Edits to an antibody Fv against TorD

The target was the chaperone protein TorD from Ferrimonas balearica: MDEQEIREEVALAERRATLYWWFASMLCRELDSDQLNTLCSESGRVLLDALAEEPSLAPGCQKLRRALAGVQVLATPQLELAADYATAFLGDHLGSAPPYASVYVEPGGMMFQHPHQQMVQWLQQWQLAVSFDGNEPADHFAIMLDLMGNLVLKGVDSPEAQSAQSALLAEMLPPMRRWVTQCQRQPGFYAALAELLLAFVSLDQTLIEGEFSLAQ

The starting Fv, numbered sequentially along each chain, was: VH: QVQLVQSGAEVKKPGSSVKVSCKASGYTFTDYDIHWVRQAPGQGLEWMGVISAYSGRTYYNQRFKGRVTITADESTSTAYMELSSLRSEDTAVYYCARDREYGPHFDYWGQGTLVTVSS VL: DIVMTQTPLSLSVTPGQPASISCRSSQSLLYRDGKTYLHWYLQKPGQSPQLLIYKVSNRFSGVPDRFSGSGSGTDFTLKISRVEAEDVGVYYCMQATHYPFTFGQGTKLEIK

Structure prediction before any mutation:
Amino acid sequence: MDEQEIREEVALAERRATLYWWFASMLCRELDSDQLNTLCSESGRVLLDALAEEPSLAPGCQKLRRALAGVQVLATPQLELAADYATAFLGDHLGSAPPYASVYVEPGGMMFQHPHQQMVQWLQQWQLAVSFDGNEPADHFAIMLDLMGNLVLKGVDSPEAQSAQSALLAEMLPPMRRWVTQCQRQPGFYAALAELLLAFVSLDQTLIEGEFSLAQ
Amino acid sequence: QVQLVQSGAEVKKPGSSVKVSCKASGYTFTDYDIHWVRQAPGQGLEWMGVISAYSGRTYYNQRFKGRVTITADESTSTAYMELSSLRSEDTAVYYCARDREYGPHFDYWGQGTLVTVSS
Amino acid sequence: DIVMTQTPLSLSVTPGQPASISCRSSQSLLYRDGKTYLHWYLQKPGQSPQLLIYKVSNRFSGVPDRFSGSGSGTDFTLKISRVEAEDVGVYYCMQATHYPFTFGQGTKLEIK
Repeated sequence: MDEQEIREEVALAERRATLYWWFASMLCRELDSDQLNTLCSESGRVLLDALAEEPSLAPGCQKLRRALAGVQVLATPQLELAADYATAFLGDHLGSAPPYASVYVEPGGMMFQHPHQQMVQWLQQWQLAVSFDGNEPADHFAIMLDLMGNLVLKGVDSPEAQSAQSALLAEMLPPMRRWVTQCQRQPGFYAALAELLLAFVSLDQTLIEGEFSLAQ
Repeated sequence: QVQLVQSGAEVKKPGSSVKVSCKASGYTFTDYDIHWVRQAPGQGLEWMGVISAYSGRTYYNQRFKGRVTITADESTSTAYMELSSLRSEDTAVYYCARDREYGPHFDYWGQGTLVTVSS
Repeated sequence: DIVMTQTPLSLSVTPGQPASISCRSSQSLLYRDGKTYLHWYLQKPGQSPQLLIYKVSNRFSGVPDRFSGSGSGTDFTLKISRVEAEDVGVYYCMQATHYPFTFGQGTKLEIK
């Protein structure tokens, strides 16, 4: 590859990793006031406009904008988003959608099984510390997205990291599809975020599969 | 209507294997887990294991570990239970049953498959 | 493994009279989500088991209201307020809180 092609490959990897880490930051806990203000600012608008250029991402971007606008007309927007996060992800009743892969792929949603164990192995293999506080199961979607961002950057120089991206997507997408479906039972900001996230990860999988098919 | 239709009765020699099928209809196969439960003649019920039809993840009762294999084929909406190294004590009716939650309560059962192991 | 003990193992009842079946577990069946995964099945002669009661006290769809379940922790009861001829068969309790899931020995109900 010539120098320009290498720069383009690195730039693409940096954009992909930035998006994975952005989604991880949006999902790992409720947005604070600074994150909400940033998302509602010009920089947030520019980000969502850029994502919406991809036809498969445009519906999710539109729903997220509508949810933001709806929250901003309320008396305490940040507190409304915190309540939405709790209703969407933290309940243990009907309608809650806990953001853990095990919930959606293990028989009976049993935690600390294969999805958790696989993630522990990958985090150890790639010598990564979890940036979350607390003792969350390692199969939290935000942790999986954070790992994916790291693998995307490492994949520029590492065939193993490039292959690991495909392996992580294969573990992440089946449970994420069920998770996003369950999120839609409670429409709101986090349901829209989950829909946009699934569209992004699905698009990225298609692009990675296209690269693999061309190489063969 | 939800149905679980199992394969027919089998007569087997000790040391052989048996594979029982369970064909699901009337619901989205991948939305549910499939469990296997057996009942020896004149005896109670014994849980053998479970598969997620969505992911293929399995858990087995330790008493059967190494001898039981549970699989699912989404394209035919069919689950399978294979029991190897058969003994006369494995003579039983084998049932499939479905559930989708933790703490499964089996709302629909297959009709049962008699497996007879005799010399 | 959780041992499930049913009493009595056999029960002969005059039609119209009540029946009561006890189920005891060797460990608490209360799960960390606040729910108790104790279920009751009826196996009529020549048939597959059918669900009667799930999660201690919830009647499954189509089950007559003469069937009721109660209990907590380790002690559970299935009651039939007025036994009918169609109620004959073997009743099983099942715990589904802890792997591996286990059944009681069964209680055979007959009409006297």

All structures and binding effects described here were predicted, and none were measured.

Trial 1 made heavy-chain V50W and E101G. Judged against the parent sequence, here the starting Fv, the predicted hold on TorD was looser. V50 had packed against TorD P107, and E101 had grazed TorD G108. The variant could not be placed reliably. Tryptophan may have been too bulky beside the proline, but the edits were not separated.

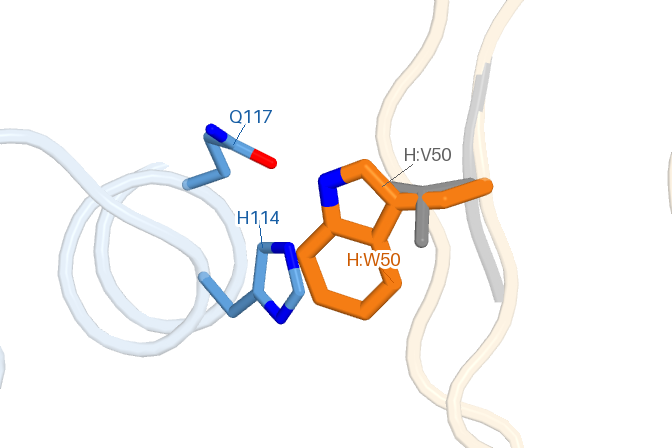
Heavy-chain V50W with TorD H114 and Q117, the old binder overlaid on the new pose (old side chain gray, new orange, target residues blue). Dashes in these pictures mark polar contacts in a single prediction; the text follows the consensus of the predictions, so the two can differ.

Trial 2 made heavy-chain S52W. Next to the parent sequence, it was predicted to bind worse. The small serine had sat against TorD P107, and with tryptophan no dependable pose emerged, suggesting little room for a large ring.

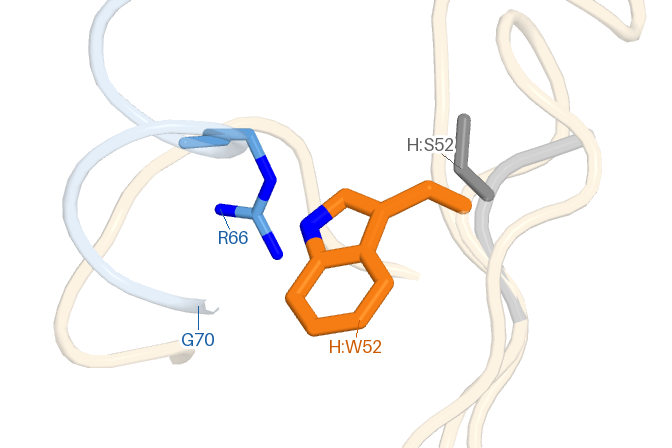
Heavy-chain S52W with TorD R66 and G70, the old binder overlaid on the new pose.

Trial 3 paired heavy-chain E101G with light-chain N58Y. Predicted binding improved, and both edits were kept. Position 101 still grazed TorD G108, while Y58 newly brushed TorD D92. The pose shifted: heavy-chain R100 and Y102 met TorD L94 and V103, respectively, and the heavy-chain D31 backbone hydrogen-bonded to TorD R178. Heavy-chain Y59 lost TorD Q113, and light-chain Y99 lost TorD M110. A small, flexible glycine may have let the loop resettle, though neither edit was isolated.

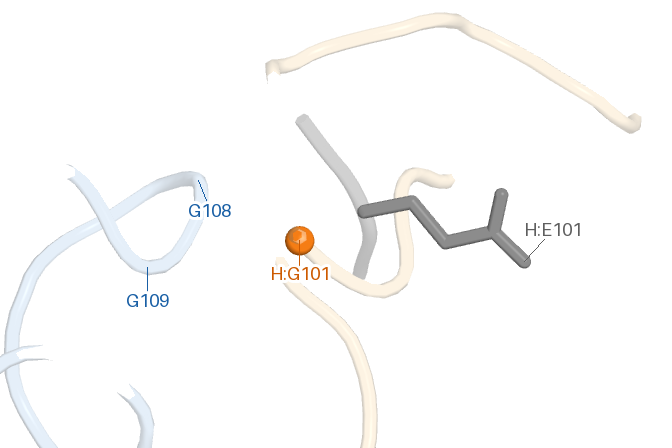
Heavy-chain E101G with TorD G108 and G109.

Trial 4 combined heavy-chain T30Q and D31K with light-chain R32Q and Y99I. This form was predicted to perform far worse than the parent sequence and had no reliable pose. Previously, D31 had bonded to TorD R178, R32 had rested on TorD F112, and T30 and Y99 had made only glancing contact. Lysine near the target's arginine may have been repelled, but any of the edits could have contributed.

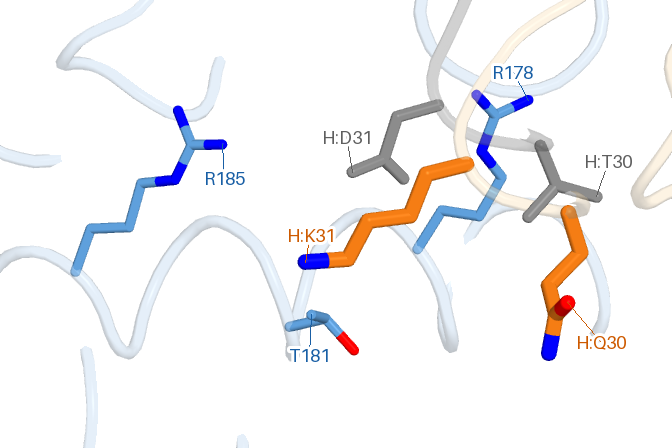
Heavy-chain D31K and T30Q with TorD R178, T181 and R185.

Trial 5 looked at heavy-chain G101Y and light-chain Y58N. The predicted call was greatly reduced binding. G101 had lain just within reach of TorD G108, and Y58 of TorD D92; the variant's placement was uncertain. Such light contacts hardly explained the drop, although tyrosine may have crowded the heavy-chain loop.

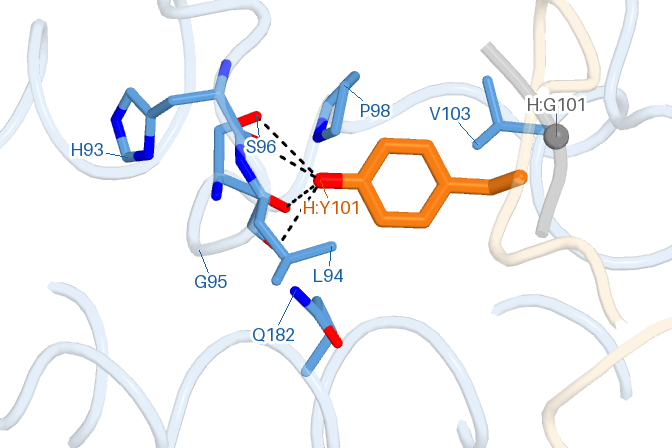
Heavy-chain G101Y with TorD H93 to S96, P98, V103 and Q182.

Trial 6 made heavy-chain V50I and A53P with light-chain Y58N, Y99W and F101L. Modelling suggested slightly better binding, and all were carried forward. I50 kept valine's hydrophobic packing against TorD P107, which W99, like tyrosine, only brushed. P53, N58 and L101 made no lasting contact. Light-chain D33 gained TorD F112, while heavy-chain contacts with TorD V105 and P107 thinned. No single contact explained the small gain.

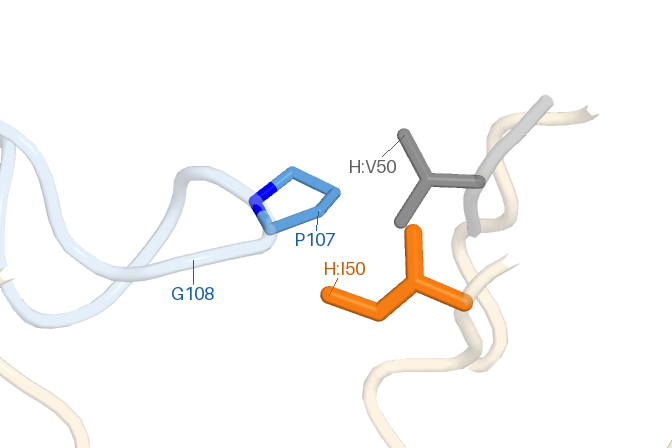
Heavy-chain V50I with TorD P107 and G108.

Trial 7 made heavy-chain T30D, G101S and Y102R. Judged against the parent sequence, the predicted hold was far looser. R102 retained tyrosine's packing on TorD P98 and V103, adding a salt bridge to TorD D92 and hydrogen bonds along that loop. S101 bonded to TorD G109 and R178, and the D30 backbone also reached that arginine. These richer contacts did not explain the loss; giving up glycine's flexibility was one possible cost.

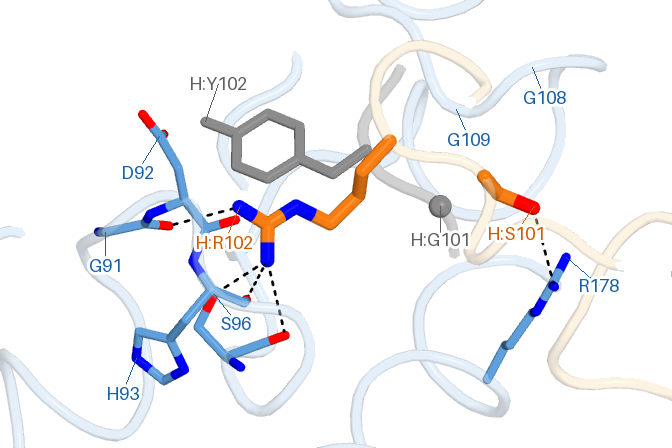
Heavy-chain Y102R and G101S with TorD G91 to H93, S96, G108, G109 and R178.

Trial 8 made heavy-chain R100Y and Y102R. The variant was predicted to bind better than the parent sequence and replaced it. Y100 touched TorD L94 more lightly than arginine had. R102 stayed against TorD P98 and hydrogen-bonded to the target's S96 backbone and Q182, despite the like charge of TorD R185 nearby. Arginine's reach and hydrogen-bond donors plausibly suited this site, though the gain belonged to the pair.

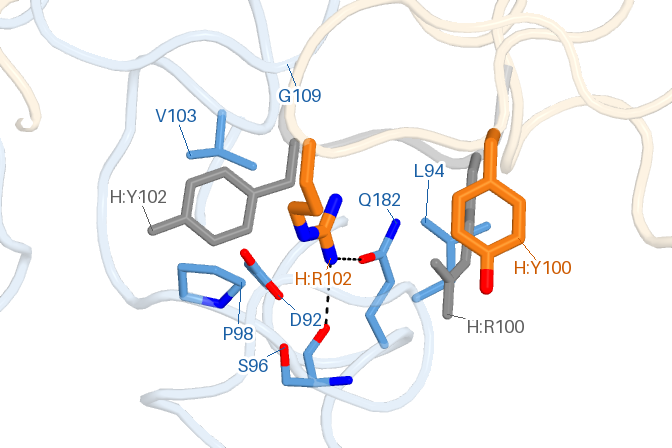
Heavy-chain Y102R and R100Y with TorD L94, S96, P98 and Q182.

Trial 9 combined heavy-chain Y54W and R102S with light-chain R32M. Predicted binding suffered badly, leaving no trustworthy pose. Y54 had bonded to the TorD P174 backbone and lain against TorD R178, R102 had engaged TorD S96, P98 and Q182, and R32 had held TorD F112 and G134. Each had combined packing with hydrogen bonding, which the replacements perhaps could not reproduce.

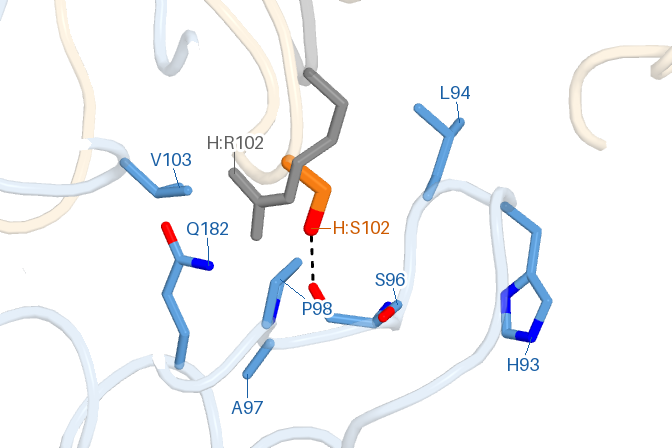
Heavy-chain R102S with TorD S96, P98, V103 and Q182.

Trial 10 made the light-chain reversions W99Y and L101F. This form was predicted to perform on a par with the parent sequence and was not kept. Either ring at 99 merely skimmed TorD P107, and neither residue at 101 made steady contact. Heavy-chain Y54 regained TorD V105, while heavy-chain D31 lost a salt bridge to TorD R185.

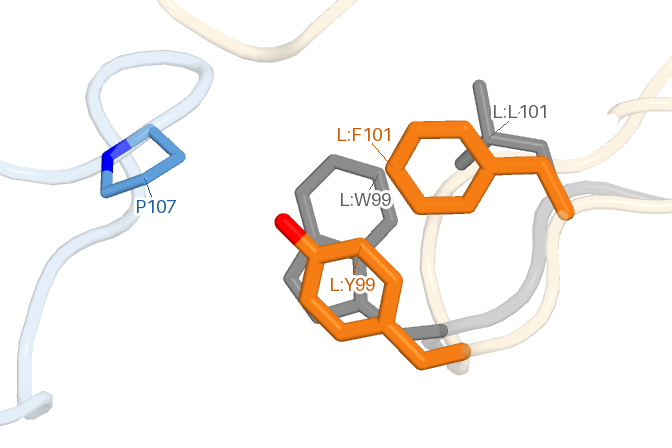
Light-chain W99Y and L101F with TorD P107.

Trial 11 looked at heavy-chain D33V and light-chain Y37W. The prediction was sharply reduced binding, with no credible pose. D33 had hydrogen-bonded to the TorD G108 backbone, which a valine side chain cannot do. Y37 had packed against TorD M110, where tryptophan may have fitted poorly. Either edit could have been responsible.

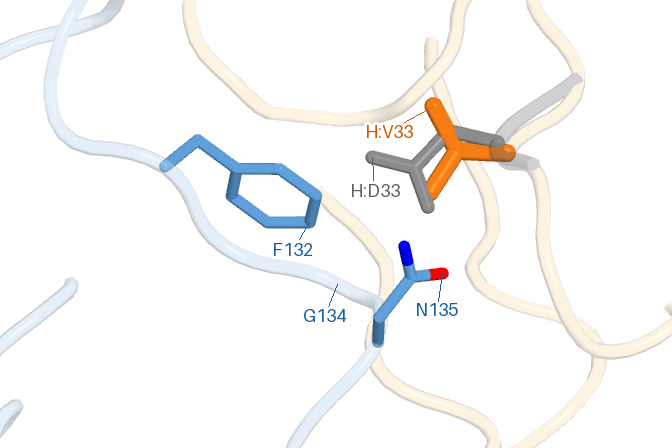
Heavy-chain D33V with TorD F132, G134 and N135, the old binder overlaid on the new pose.

Trial 12 combined heavy-chain T58K with light-chain W99Y and L101F. Modelling suggested better binding, and this became the parent sequence. Since the reversions alone had been neutral, the comparison pointed to T58K. Yet lysine, like threonine, only grazed TorD P107. Its effect may have been indirect, as nearby heavy-chain S55 now packed against TorD V105 and bonded to its backbone.

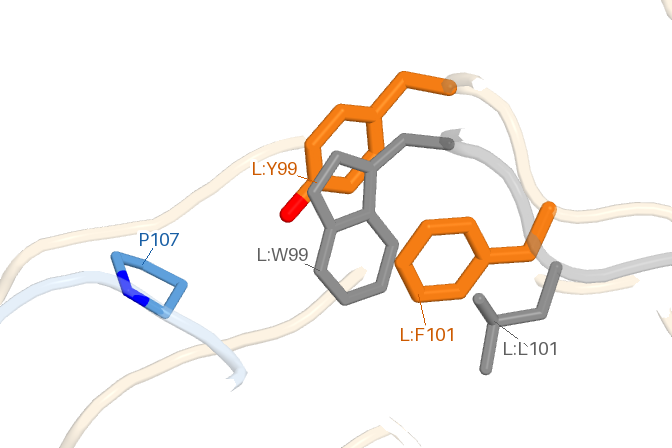
Light-chain W99Y and L101F with TorD P107.

Trial 13 made heavy-chain T30D and S52T. The predicted hold was neither firmer nor looser, so the parent sequence stayed. Where T30 had brushed TorD R178, D30 formed a salt bridge and a backbone hydrogen bond. Heavy-chain D31 lost its own backbone bond to that arginine, perhaps offsetting the gain. T52 preserved serine's packing against TorD P107.

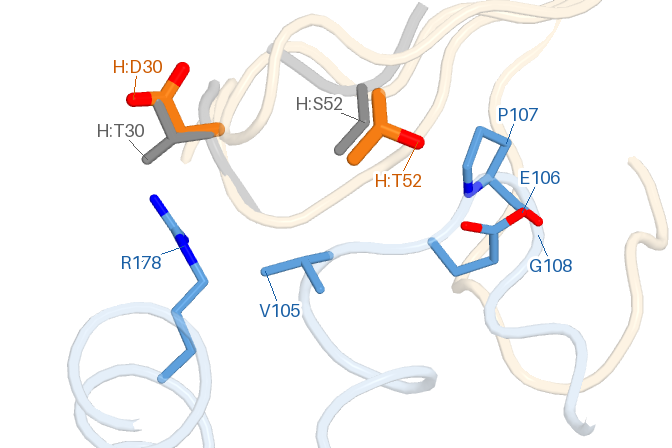
Heavy-chain S52T and T30D with TorD V105 to G108 and R178.

Trial 14 paired heavy-chain T30D with light-chain H39N. Next to the parent sequence, the variant was predicted to bind about equally well, and it was not kept. D30 only skimmed TorD R178, as threonine had, and position 39 had no steady contact before or after.

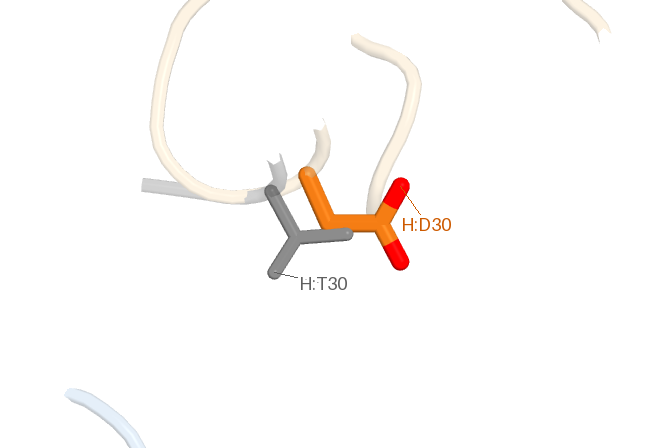
Heavy-chain T30D, with no TorD residue close enough to draw.

Trial 15 made heavy-chain Y27F, T30D and S52T. Predicted binding was essentially unaffected, and the parent sequence stood. Position 27 stayed out of contact, the D30 backbone bonded to TorD R178, and T52 touched TorD P107 more lightly than serine had. A salt bridge gained between heavy-chain D31 and TorD R185 may have balanced one lost between light-chain K35 and TorD D92.

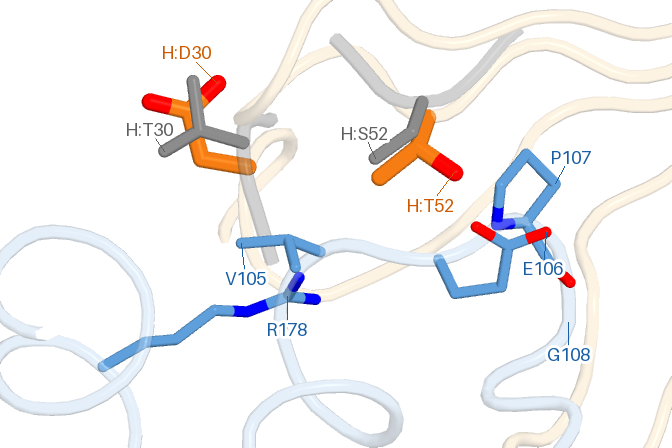
Heavy-chain S52T and T30D with TorD V105 to G108 and R178.

Trial 16 made heavy-chain T30D and K58R. This form was predicted to perform on a par with the parent sequence, which was retained. Position 30 remained at the edge of TorD R178. R58 kept the positive charge but lost lysine's faint touch on TorD P107, suggesting that this contact mattered little.

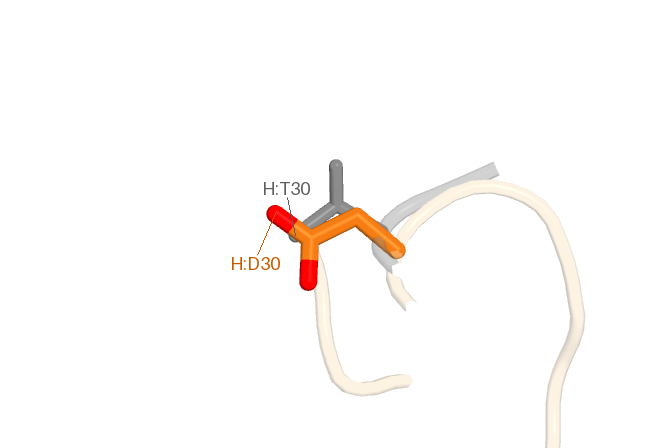
Heavy-chain T30D, with no TorD residue near enough to show.

Trial 17 looked at heavy-chain T30D and Y100W. The predicted call was no real change in binding, and neither edit was kept. Position 30 again only brushed TorD R178. W100 maintained tyrosine's packing against TorD L94 and extended it to TorD H93, without evident benefit.

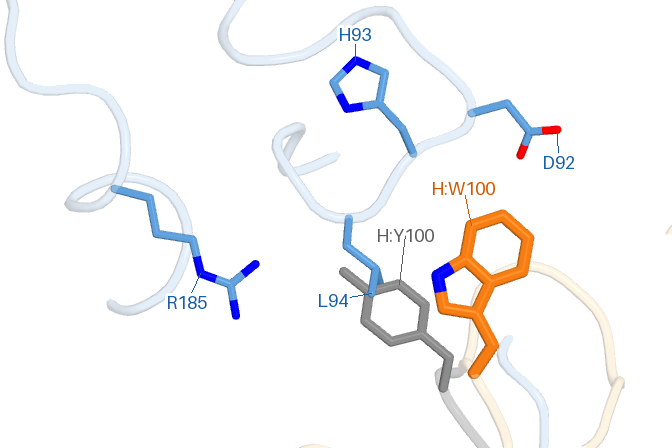
Heavy-chain Y100W with TorD D92, H93, L94 and R185.

The best design overall came from trial 12: VH: QVQLVQSGAEVKKPGSSVKVSCKASGYTFTDYDIHWVRQAPGQGLEWMGIISPYSGRKYYNQRFKGRVTITADESTSTAYMELSSLRSEDTAVYYCARDYGRGPHFDYWGQGTLVTVSS VL: DIVMTQTPLSLSVTPGQPASISCRSSQSLLYRDGKTYLHWYLQKPGQSPQLLIYKVSNRFSGVPDRFSGSGSGTDFTLKISRVEAEDVGVYYCMQATHYPFTFGQGTKLEIK

It carried heavy-chain V50I, A53P, T58K, R100Y, E101G and Y102R, with the light chain back at its starting sequence. It was predicted to bind far better than the starting Fv, with moderate confidence in the modelled interface.

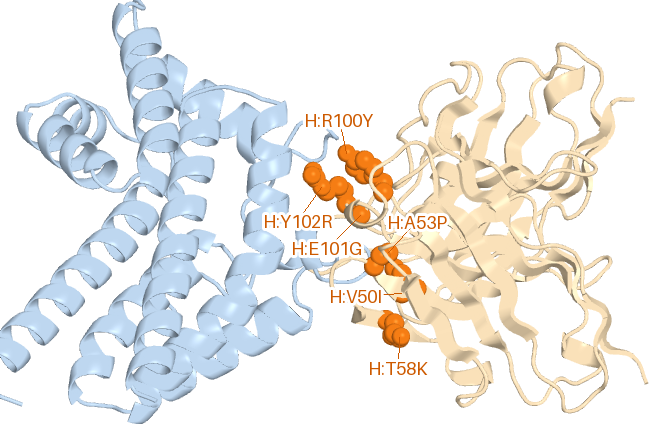
The final complex, with TorD pale blue, the binder pale orange and side chains that differ from the start as orange spheres.

The predictions favored a close fit around the TorD stretch from V105 to G108. On the heavy chain, this meant a medium aliphatic residue at 50, serine or threonine at 52, and D33 and S55 bonding to the target backbone. Heavy-chain Y54 lay against TorD P174 and R178, while heavy-chain D31 complemented the charge of TorD R178, and heavy-chain R57 that of TorD E106 and E171. The favored heavy chain also had a basic residue at 58, an aromatic at 100 against TorD L94, glycine at 101, and arginine at 102 reaching TorD S96 and Q182. On the light chain, Y31, R32 and Y37 covered TorD M110 to F112, and K35 and K55 paired with TorD D92. Several of these roles rested on modelled contacts or grouped edits alone.

The predictions argued against tryptophan at heavy-chain 52 and, less directly, against tryptophan at heavy-chain 50 or replacing heavy-chain G101. Combinations that disturbed heavy-chain D31, D33, Y54 or R102, or light-chain R32 or Y37, fared far worse. Variants with heavy-chain T30D never improved on their parent sequence, and extra contacts alone did not ensure better predicted binding.